# Shaping a minibinder for a Hypocreales conidiation protein

The binder covers a largely hydrophobic helical surface, flanked by loops, on a Hypocreales protein described as an element involved in conidiation. It has 72 residues and meets the target through its first and third helices. All structures and binding effects here are computed, and none has been measured.

Target sequence: MKDPVFFPGLYSATGFDVMAILFCLMVRKNPQINLGPVDCSVALILCDLDLPDEPIVYVTDAFCDLTGYTKPEIVGRNCRFLQTPNPDSKAMPSPHCKAAPTQMRDAIKDRKEVQLRVVNYRKDGQRFYNMVTIIPVDLDDSGHRYAVGFSVEVQ

Starting binder sequence: NKKKKKKKKRERRLKKQLLILFIRFLKVILKEYNLEEAYDAISKELEDLYNSDLSPEEMYKAFKEILKELLQ

A model of the two together, with the target as the first chain:
Amino acid sequence: MKDPVFFPGLYSATGFDVMAILFCLMVRKNPQINLGPVDCSVALILCDLDLPDEPIVYVTDAFCDLTGYTKPEIVGRNCRFLQTPNPDSKAMPSPHCKAAPTQMRDAIKDRKEVQLRVVNYRKDGQRFYNMVTIIPVDLDDSGHRYAVGFSVEVQ
Amino acid sequence: NKKKKKKKKRERRLKKQLLILFIRFLKVILKEYNLEEAYDAISKELEDLYNSDLSPEEMYKAFKEILKELLQ
Repeated sequence: MKDPVFFPGLYSATGFDVMAILFCLMVRKNPQINLGPVDCSVALILCDLDLPDEPIVYVTDAFCDLTGYTKPEIVGRNCRFLQTPNPDSKAMPSPHCKAAPTQMRDAIKDRKEVQLRVVNYRKDGQRFYNMVTIIPVDLDDSGHRYAVGFSVEVQ
Repeated sequence: NKKKKKKKKRERRLKKQLLILFIRFLKVILKEYNLEEAYDAISKELEDLYNSDLSPEEMYKAFKEILKELLQ
């Protein structure tokens, strides 16, 4: 497993690891979406909803493999960057910056679970369909509101 | 009495799911650290946690302690 687990100083600055996140998901009250079996091989992000622009604060290796981005390129950004090819390009800003689907925004605002298919782009620009599942979670480390995002490439 | 049986059955189901998750984590960790020889002993400890009166949270905390001791 390439994510550091259980070594002091190897966790994220907030102390999150994939095991703690998966445990929180498994014991959550009133689950609305059946996640099936989950483990450390899942493409997962954690977003801090109480920080400006709701940045990704944790990401698994599987998510990096799926998207082609490294963890330092992902952490600190809102996940919408995956909806635009070449989001770091200086050549031309995209005139078609996509907002999150209304269904996704409403679910996050209401702290409800949601699953929907969105178009994403890998770092190399390859287009793919991402079946995204978003689940609000309370990880008692900071008192912040978090959401977990699962990603599965479909079709 | 029905409520207690239903809660106990639900809790046992959750602990079974945790056992499966912990075994998957254990396999990955042992392979990463070249400690596969410890699998049988640790997997037995995990089954004992599952069969105990521990809550799912206590079972999770015990597993984390087992891993901390293993990886020191």

Each variant is made from the template, meaning the best design so far, and compared with it. Target residues are labelled as such; all others belong to the binder.

## 1. Gln17Leu

Q: Gln17, in helix 1, only grazes target Met26. What does a hydrophobic leucine do here?

A: Predicted affinity falls, and the template stays. The variant has no reliable modelled placement, so contacts cannot explain the loss.

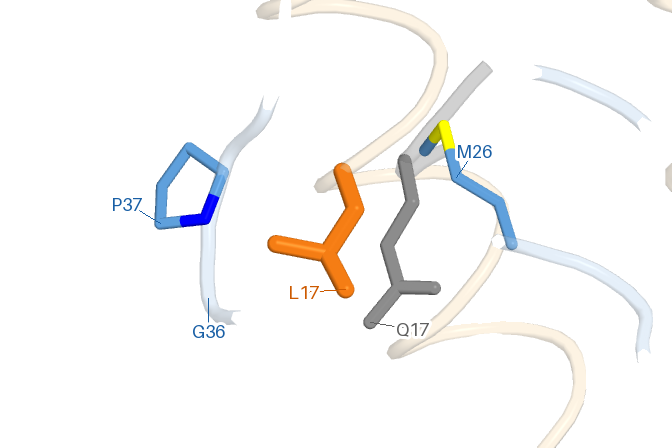
Gln17Leu near target Met26, Gly36 and Pro37, with the old side chain gray, the new one orange and target residues blue. Dashes in these pictures mark polar contacts in a single prediction; the text goes by what most predictions agree on, which may be fewer bonds.

## 2. Lys68Arg

Q: Lys68, in helix 3, makes no lasting target contact. Does arginine change anything?

A: Predicted affinity stays about level, and lysine remains. Arginine keeps the charge and merely brushes target Phe6, apparently too lightly to matter.

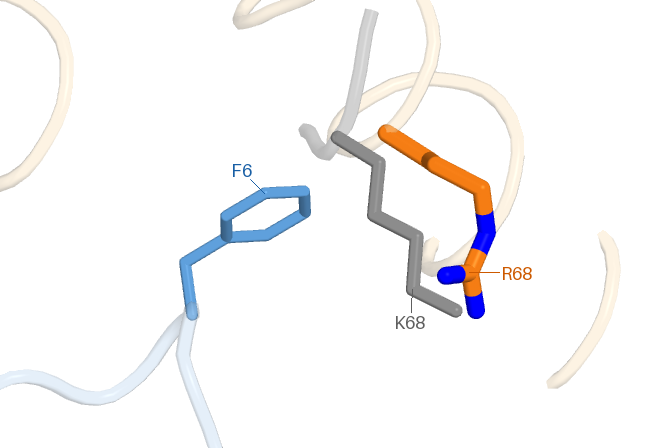
Lys68Arg beside target Phe6.

## 3. Ile20Tyr

Q: Ile20, in helix 1, has no regular partner on the target. How does the larger tyrosine fare?

A: The predicted effect is neutral, so the template stands. The binder shifts position, but tyrosine finds no partner either.

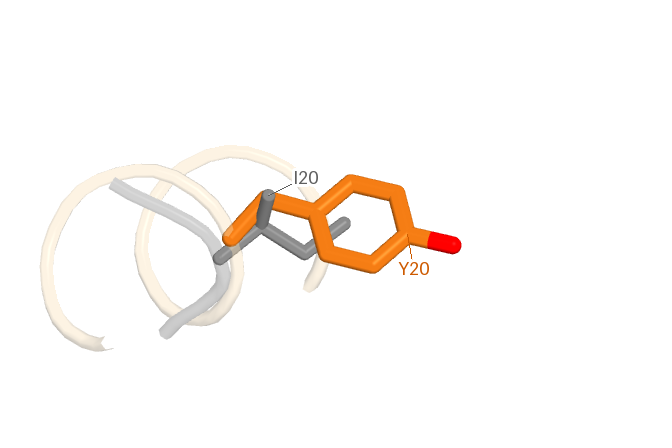
Ile20Tyr, with no target residue near enough to draw.

## 4. Arg24Ser

Q: Arg24, in helix 1, rests against target Asp39 and forms a salt bridge with it. What follows when serine takes its place?

A: Predicted affinity rises, and this becomes the template. Ser24 still touches target Asp39 and hydrogen-bonds to the backbone of target Cys40. A short polar side chain probably fits this loop closely enough to outweigh the lost charge pair.

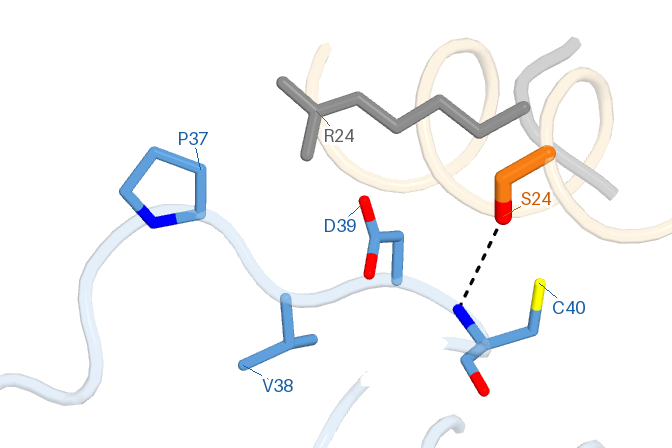
Arg24Ser beside target Pro37, Val38, Asp39 and Cys40.

## 5. Phe25Trp

Q: Phe25, in helix 1, nestles among target Val5, Val18, Met19, Leu22 and Cys40. What does a bigger ring do?

A: The variant is predicted to bind far worse and is dropped. Tryptophan loses target Val5 and Val18, and the Ser24 hydrogen bond disappears. Its bulk likely pushes the helix out of place.

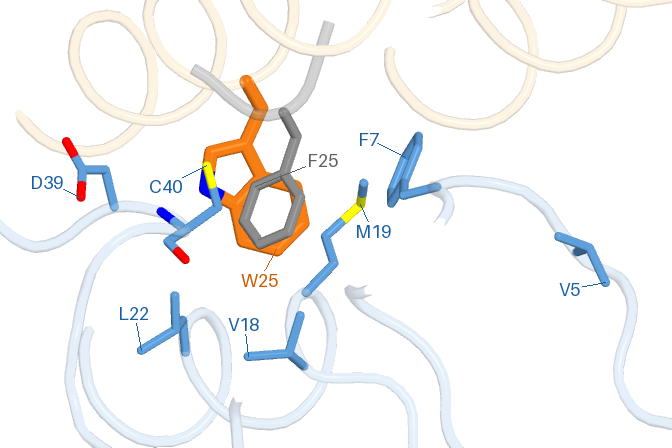
Phe25Trp among target residues including Val18, Met19, Leu22 and Cys40.

## 6. Ile20Tyr + Val28Ala

Q: In helix 1, Ile20 still lacks a partner, while Val28 leans on target Cys40. How do tyrosine and alanine fare together?

A: The pair is predicted to stabilize the complex, and both enter the template. Tyr20 now lies against target Pro37, Val38 and Asp39, while Ala28 only skims target Cys40. Smaller residues at 24 and 28 may let the ring reach the loop, though this variant cannot apportion the credit.

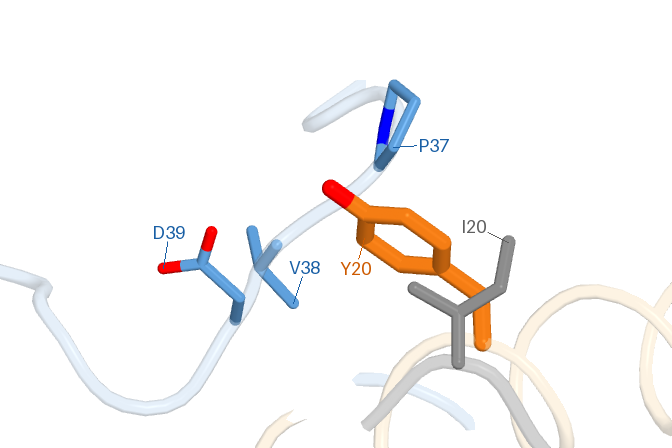
Ile20Tyr beside target Pro37, Val38 and Asp39.

## 7. Glu57Tyr

Q: Glu57, in helix 3, touches target Phe23. Does an aromatic replacement matter?

A: Predicted binding hardly moves, and glutamate stays. Tyrosine meets the same residue, suggesting that this contact needs no second ring.

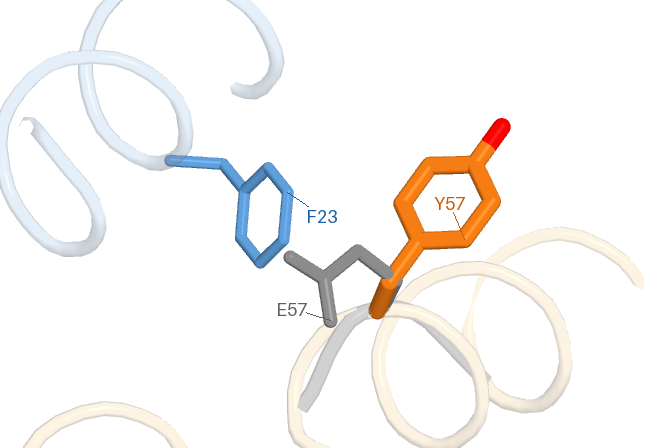
Glu57Tyr beside target Phe23.

## 8. Leu14Ile

Q: Leu14, in helix 1, contacts target Met26 and Val27. What happens with its isomer, isoleucine?

A: The predicted effect is positive, and Ile14 joins the template. It touches only target Val27, and Leu21 also leaves target Met26. The different branching may seat the helix better, but the contacts alone do not explain the gain.

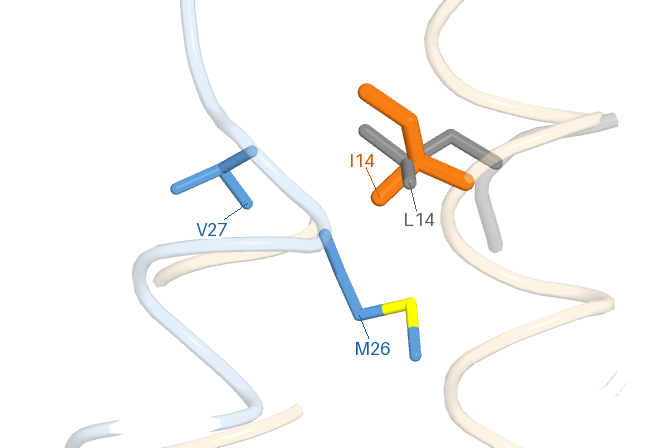
Leu14Ile beside target Met26 and Val27.

## 9. Tyr20Glu

Q: Tyr20 covers target Pro37, Val38 and Asp39. How does glutamate compare?

A: The mutation is predicted to be harmful, so tyrosine stays. Glu20 loses those contacts, probably because it lacks a broad ring; its charge may also repel target Asp39.

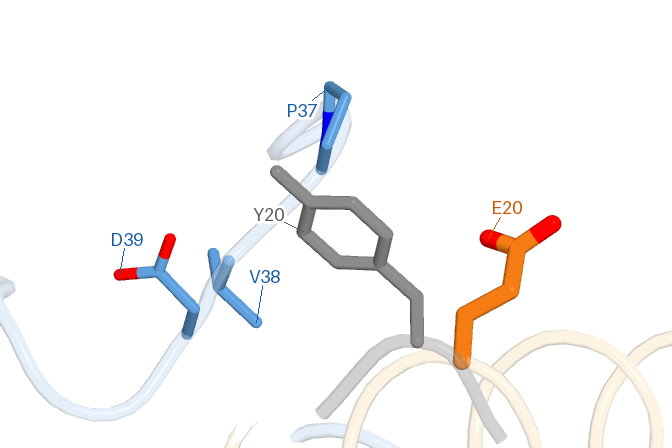
Tyr20Glu near target Pro37, Val38 and Asp39.

## 10. Tyr33His + Ala38Leu

Q: Tyr33, in helix 1, brushes target Phe6, and Ala38, in helix 2, has no lasting target contact. What do histidine and leucine bring?

A: The pair is predicted to be harmless, but offers no gain and is not kept. Neither new residue engages the target, which may explain this, although Leu21 regains target Met26.

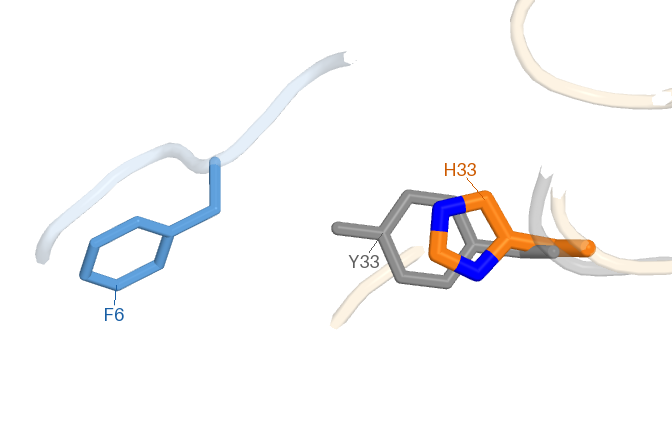
Tyr33His near target Phe6.

## 11. Ile14Val + Leu67Tyr

Q: Ile14 touches target Val27, and Leu67, in helix 3, touches target Pro8. What if the first shrinks and the second grows?

A: Predicted affinity falls, and both are discarded. Val14 switches to target Met26, and Tyr67 loses contact. Despite new contacts, including a salt bridge from Lys64 to target Asp17, Phe25 loses target Leu22 and Phe63 loses target Met19. Disturbed central packing is a plausible cause, and either mutation could be responsible.

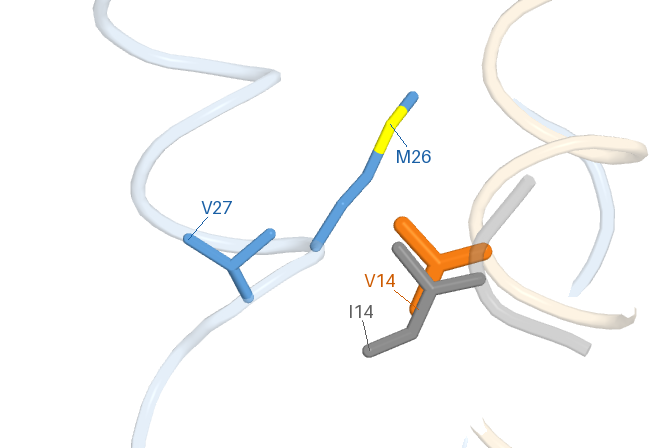
Ile14Val beside target Met26 and Val27.

## 12. Tyr20Leu

Q: Tyr20 spans target Pro37 to Asp39. What does an uncharged, aliphatic leucine do there?

A: This variant is predicted to bind worse, leaving the template unchanged. Leu20 lets go of the loop, although Phe25 gains target Leu10 and Tyr33 hydrogen-bonds to the backbone of target Phe6. As with glutamate, the missing ring seems to matter.

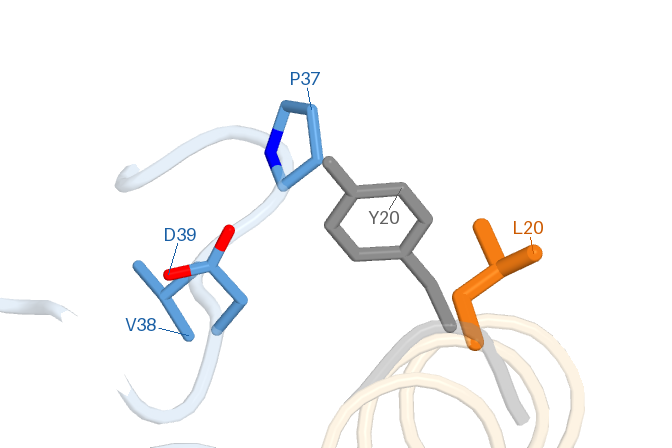
Tyr20Leu near target Pro37, Val38 and Asp39.

## 13. Ser24Leu + Leu71Pro

Q: Ser24 touches target Asp39 and hydrogen-bonds to target Cys40, while Leu71, in helix 3, rests on target Phe6. How do leucine and proline fare?

A: The predicted effect is strongly negative, and neither is kept. Leu24 retains target Asp39 but loses the hydrogen bond, Tyr20 leaves the loop, and Pro71 loses target Phe6. Leucine may crowd the loop and proline may fray the helix end; their shares cannot be separated.

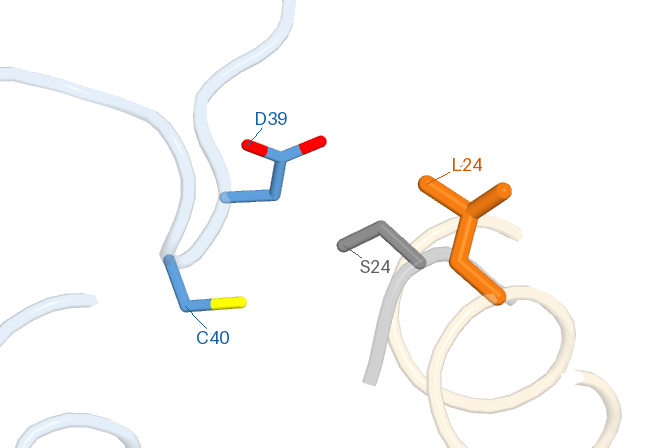
Ser24Leu beside target Asp39 and Cys40.

## 14. Tyr33Leu + Gln72Met

Q: Tyr33 grazes target Phe6, and the terminal Gln72 has no regular partner. What do leucine and methionine do?

A: They are predicted to destabilize the complex and are set aside. Neither engages the target, and Leu21 regains target Met26, so the contacts offer little explanation.

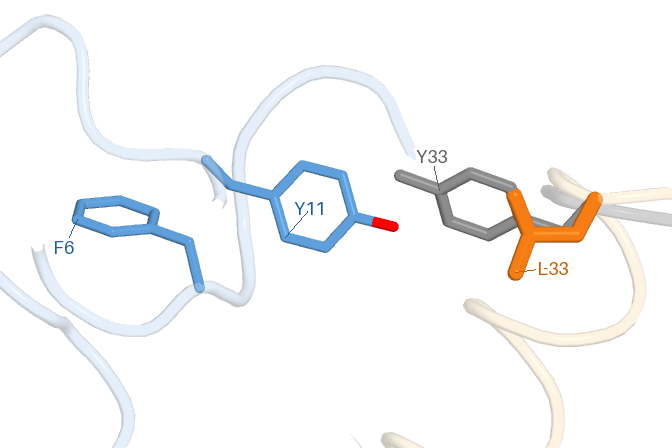
Tyr33Leu near target Phe6 and Tyr11.

## 15. Tyr33Trp

Q: Tyr33 has only its light touch on target Phe6. Does enlarging the ring make a difference?

A: Predicted affinity is essentially unchanged, and tyrosine remains. Tryptophan skims target Val5 and Phe6, probably burying little extra surface.

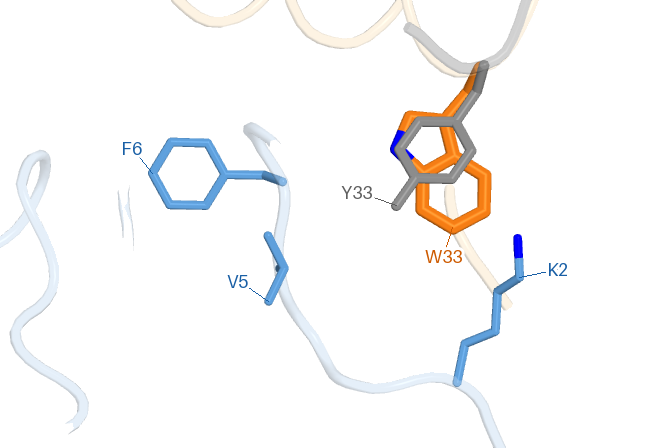
Tyr33Trp near target Lys2, Val5 and Phe6.

## 16. Leu21Met + Glu32Asp

Q: In helix 1, Leu21 contacts target Leu22 and Asp39, and Glu32 contacts target Met1. What comes of two conservative swaps?

A: The predicted effect is neutral, and the template stands. Met21 contacts target Leu22 and Met26, while Asp32 loses its partner. Gln17 loses target Met26, and Tyr20 loses target Asp39. Methionine plausibly supplies enough hydrophobic bulk to stand in for leucine.

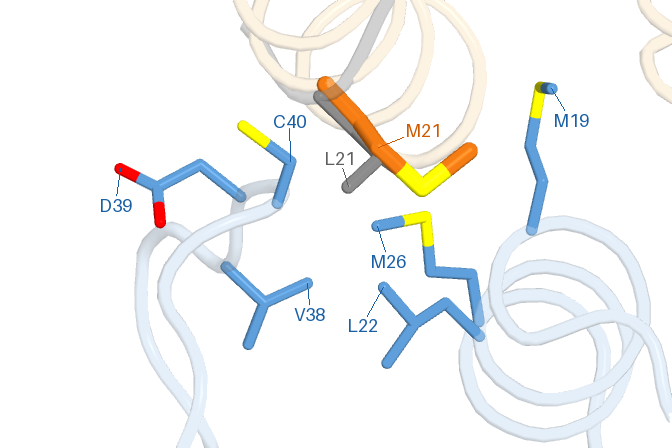
Leu21Met among target residues including Leu22, Met26 and Asp39.

## 17. Leu21Ala + Glu57Met

Q: Leu21 sits against target Leu22 and Asp39, and Glu57 against target Phe23. What happens with alanine and methionine?

A: Predicted affinity falls sharply, and the pair is dropped. Ala21 only brushes target Met26 and Val38, while Met57 keeps target Phe23. Since position 57 tolerates tyrosine, a cavity at 21 is the likelier cause, though Leu21Ala is not tested alone.

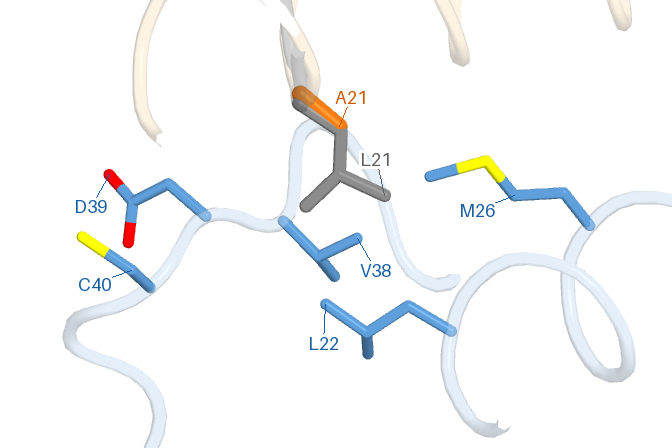
Leu21Ala among target Leu22, Met26, Val38, Asp39 and Cys40.

## 18. Glu32Asp

Q: Glu32 reaches target Met1. What does shortening it do on its own?

A: The mutation is predicted to be harmless, with no gain to carry forward. Asp32 loses the contact, which suggests that it contributes little.

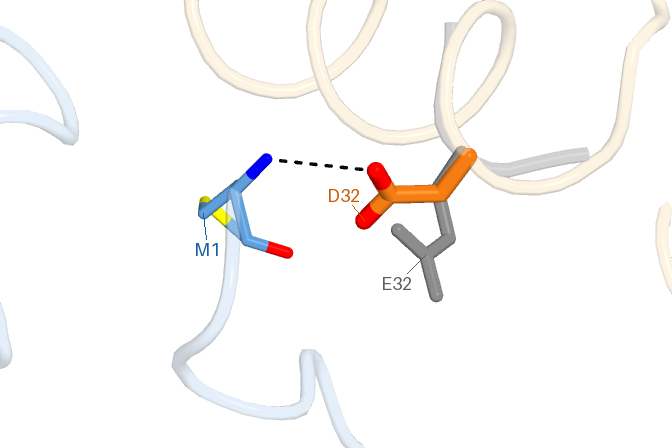
Glu32Asp near target Met1.

## 19. Tyr60Leu

Q: Tyr60, in helix 3, lies against target Met19 and Phe23. How does leucine compare?

A: The variant is predicted to bind worse, so tyrosine stays. Leu60 keeps both partners, but Phe25 loses target Leu22. Leu21 gains target Met26, Pro56 gains target Phe23, and Lys64 forms a salt bridge with target Asp17. The smaller residue may let the binder settle differently, at the expense of central packing.

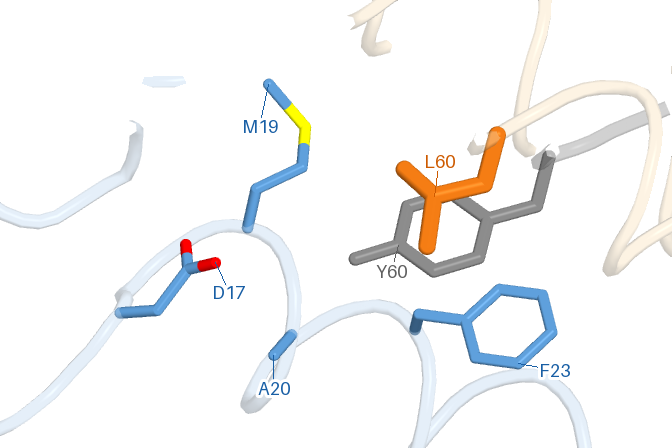
Tyr60Leu beside target Asp17, Met19, Ala20 and Phe23.

## What this target wants from a binder

The best design is variant 8, carrying Leu14Ile + Ile20Tyr + Arg24Ser + Val28Ala. It is predicted to bind far better than the start, and its interface is modelled with confidence.

Final binder sequence: NKKKKKKKKRERRIKKQLLYLFISFLKAILKEYNLEEAYDAISKELEDLYNSDLSPEEMYKAFKEILKELLQ

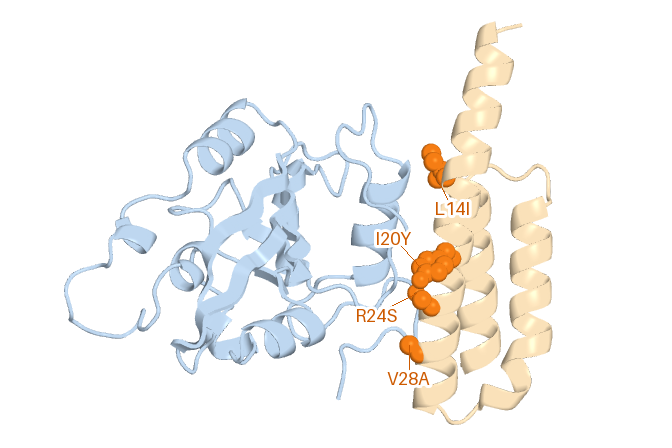
The final complex, with the target pale blue, the binder pale orange and side chains that differ from the start as orange spheres.

The predictions favor a closely fitted hydrophobic center, where Leu18, Leu21, Phe25, Tyr60 and Phe63 cover target Val18, Met19, Leu22, Phe23 and Met26. Position 25 prefers phenylalanine to tryptophan, position 60 prefers tyrosine to leucine, and position 21 appears to need the bulk of leucine or methionine. Against target Val27, isoleucine is favored at 14.

Along the target loop from Pro37 to Cys40, the predictions favor a small hydrogen-bonding serine at 24 and tyrosine at 20, whose ring engages in the company of Ser24 and Ala28. Positions 32, 57 and 68 tolerate the swaps tried, and 33 tolerates other rings. Leu67 and Leu71, on target Pro8 and Phe6, seem worth keeping, though that evidence comes from paired mutations.

The predictions argue against overfilling or hollowing out the center, removing the ring at 20, or giving up close packing for a salt bridge.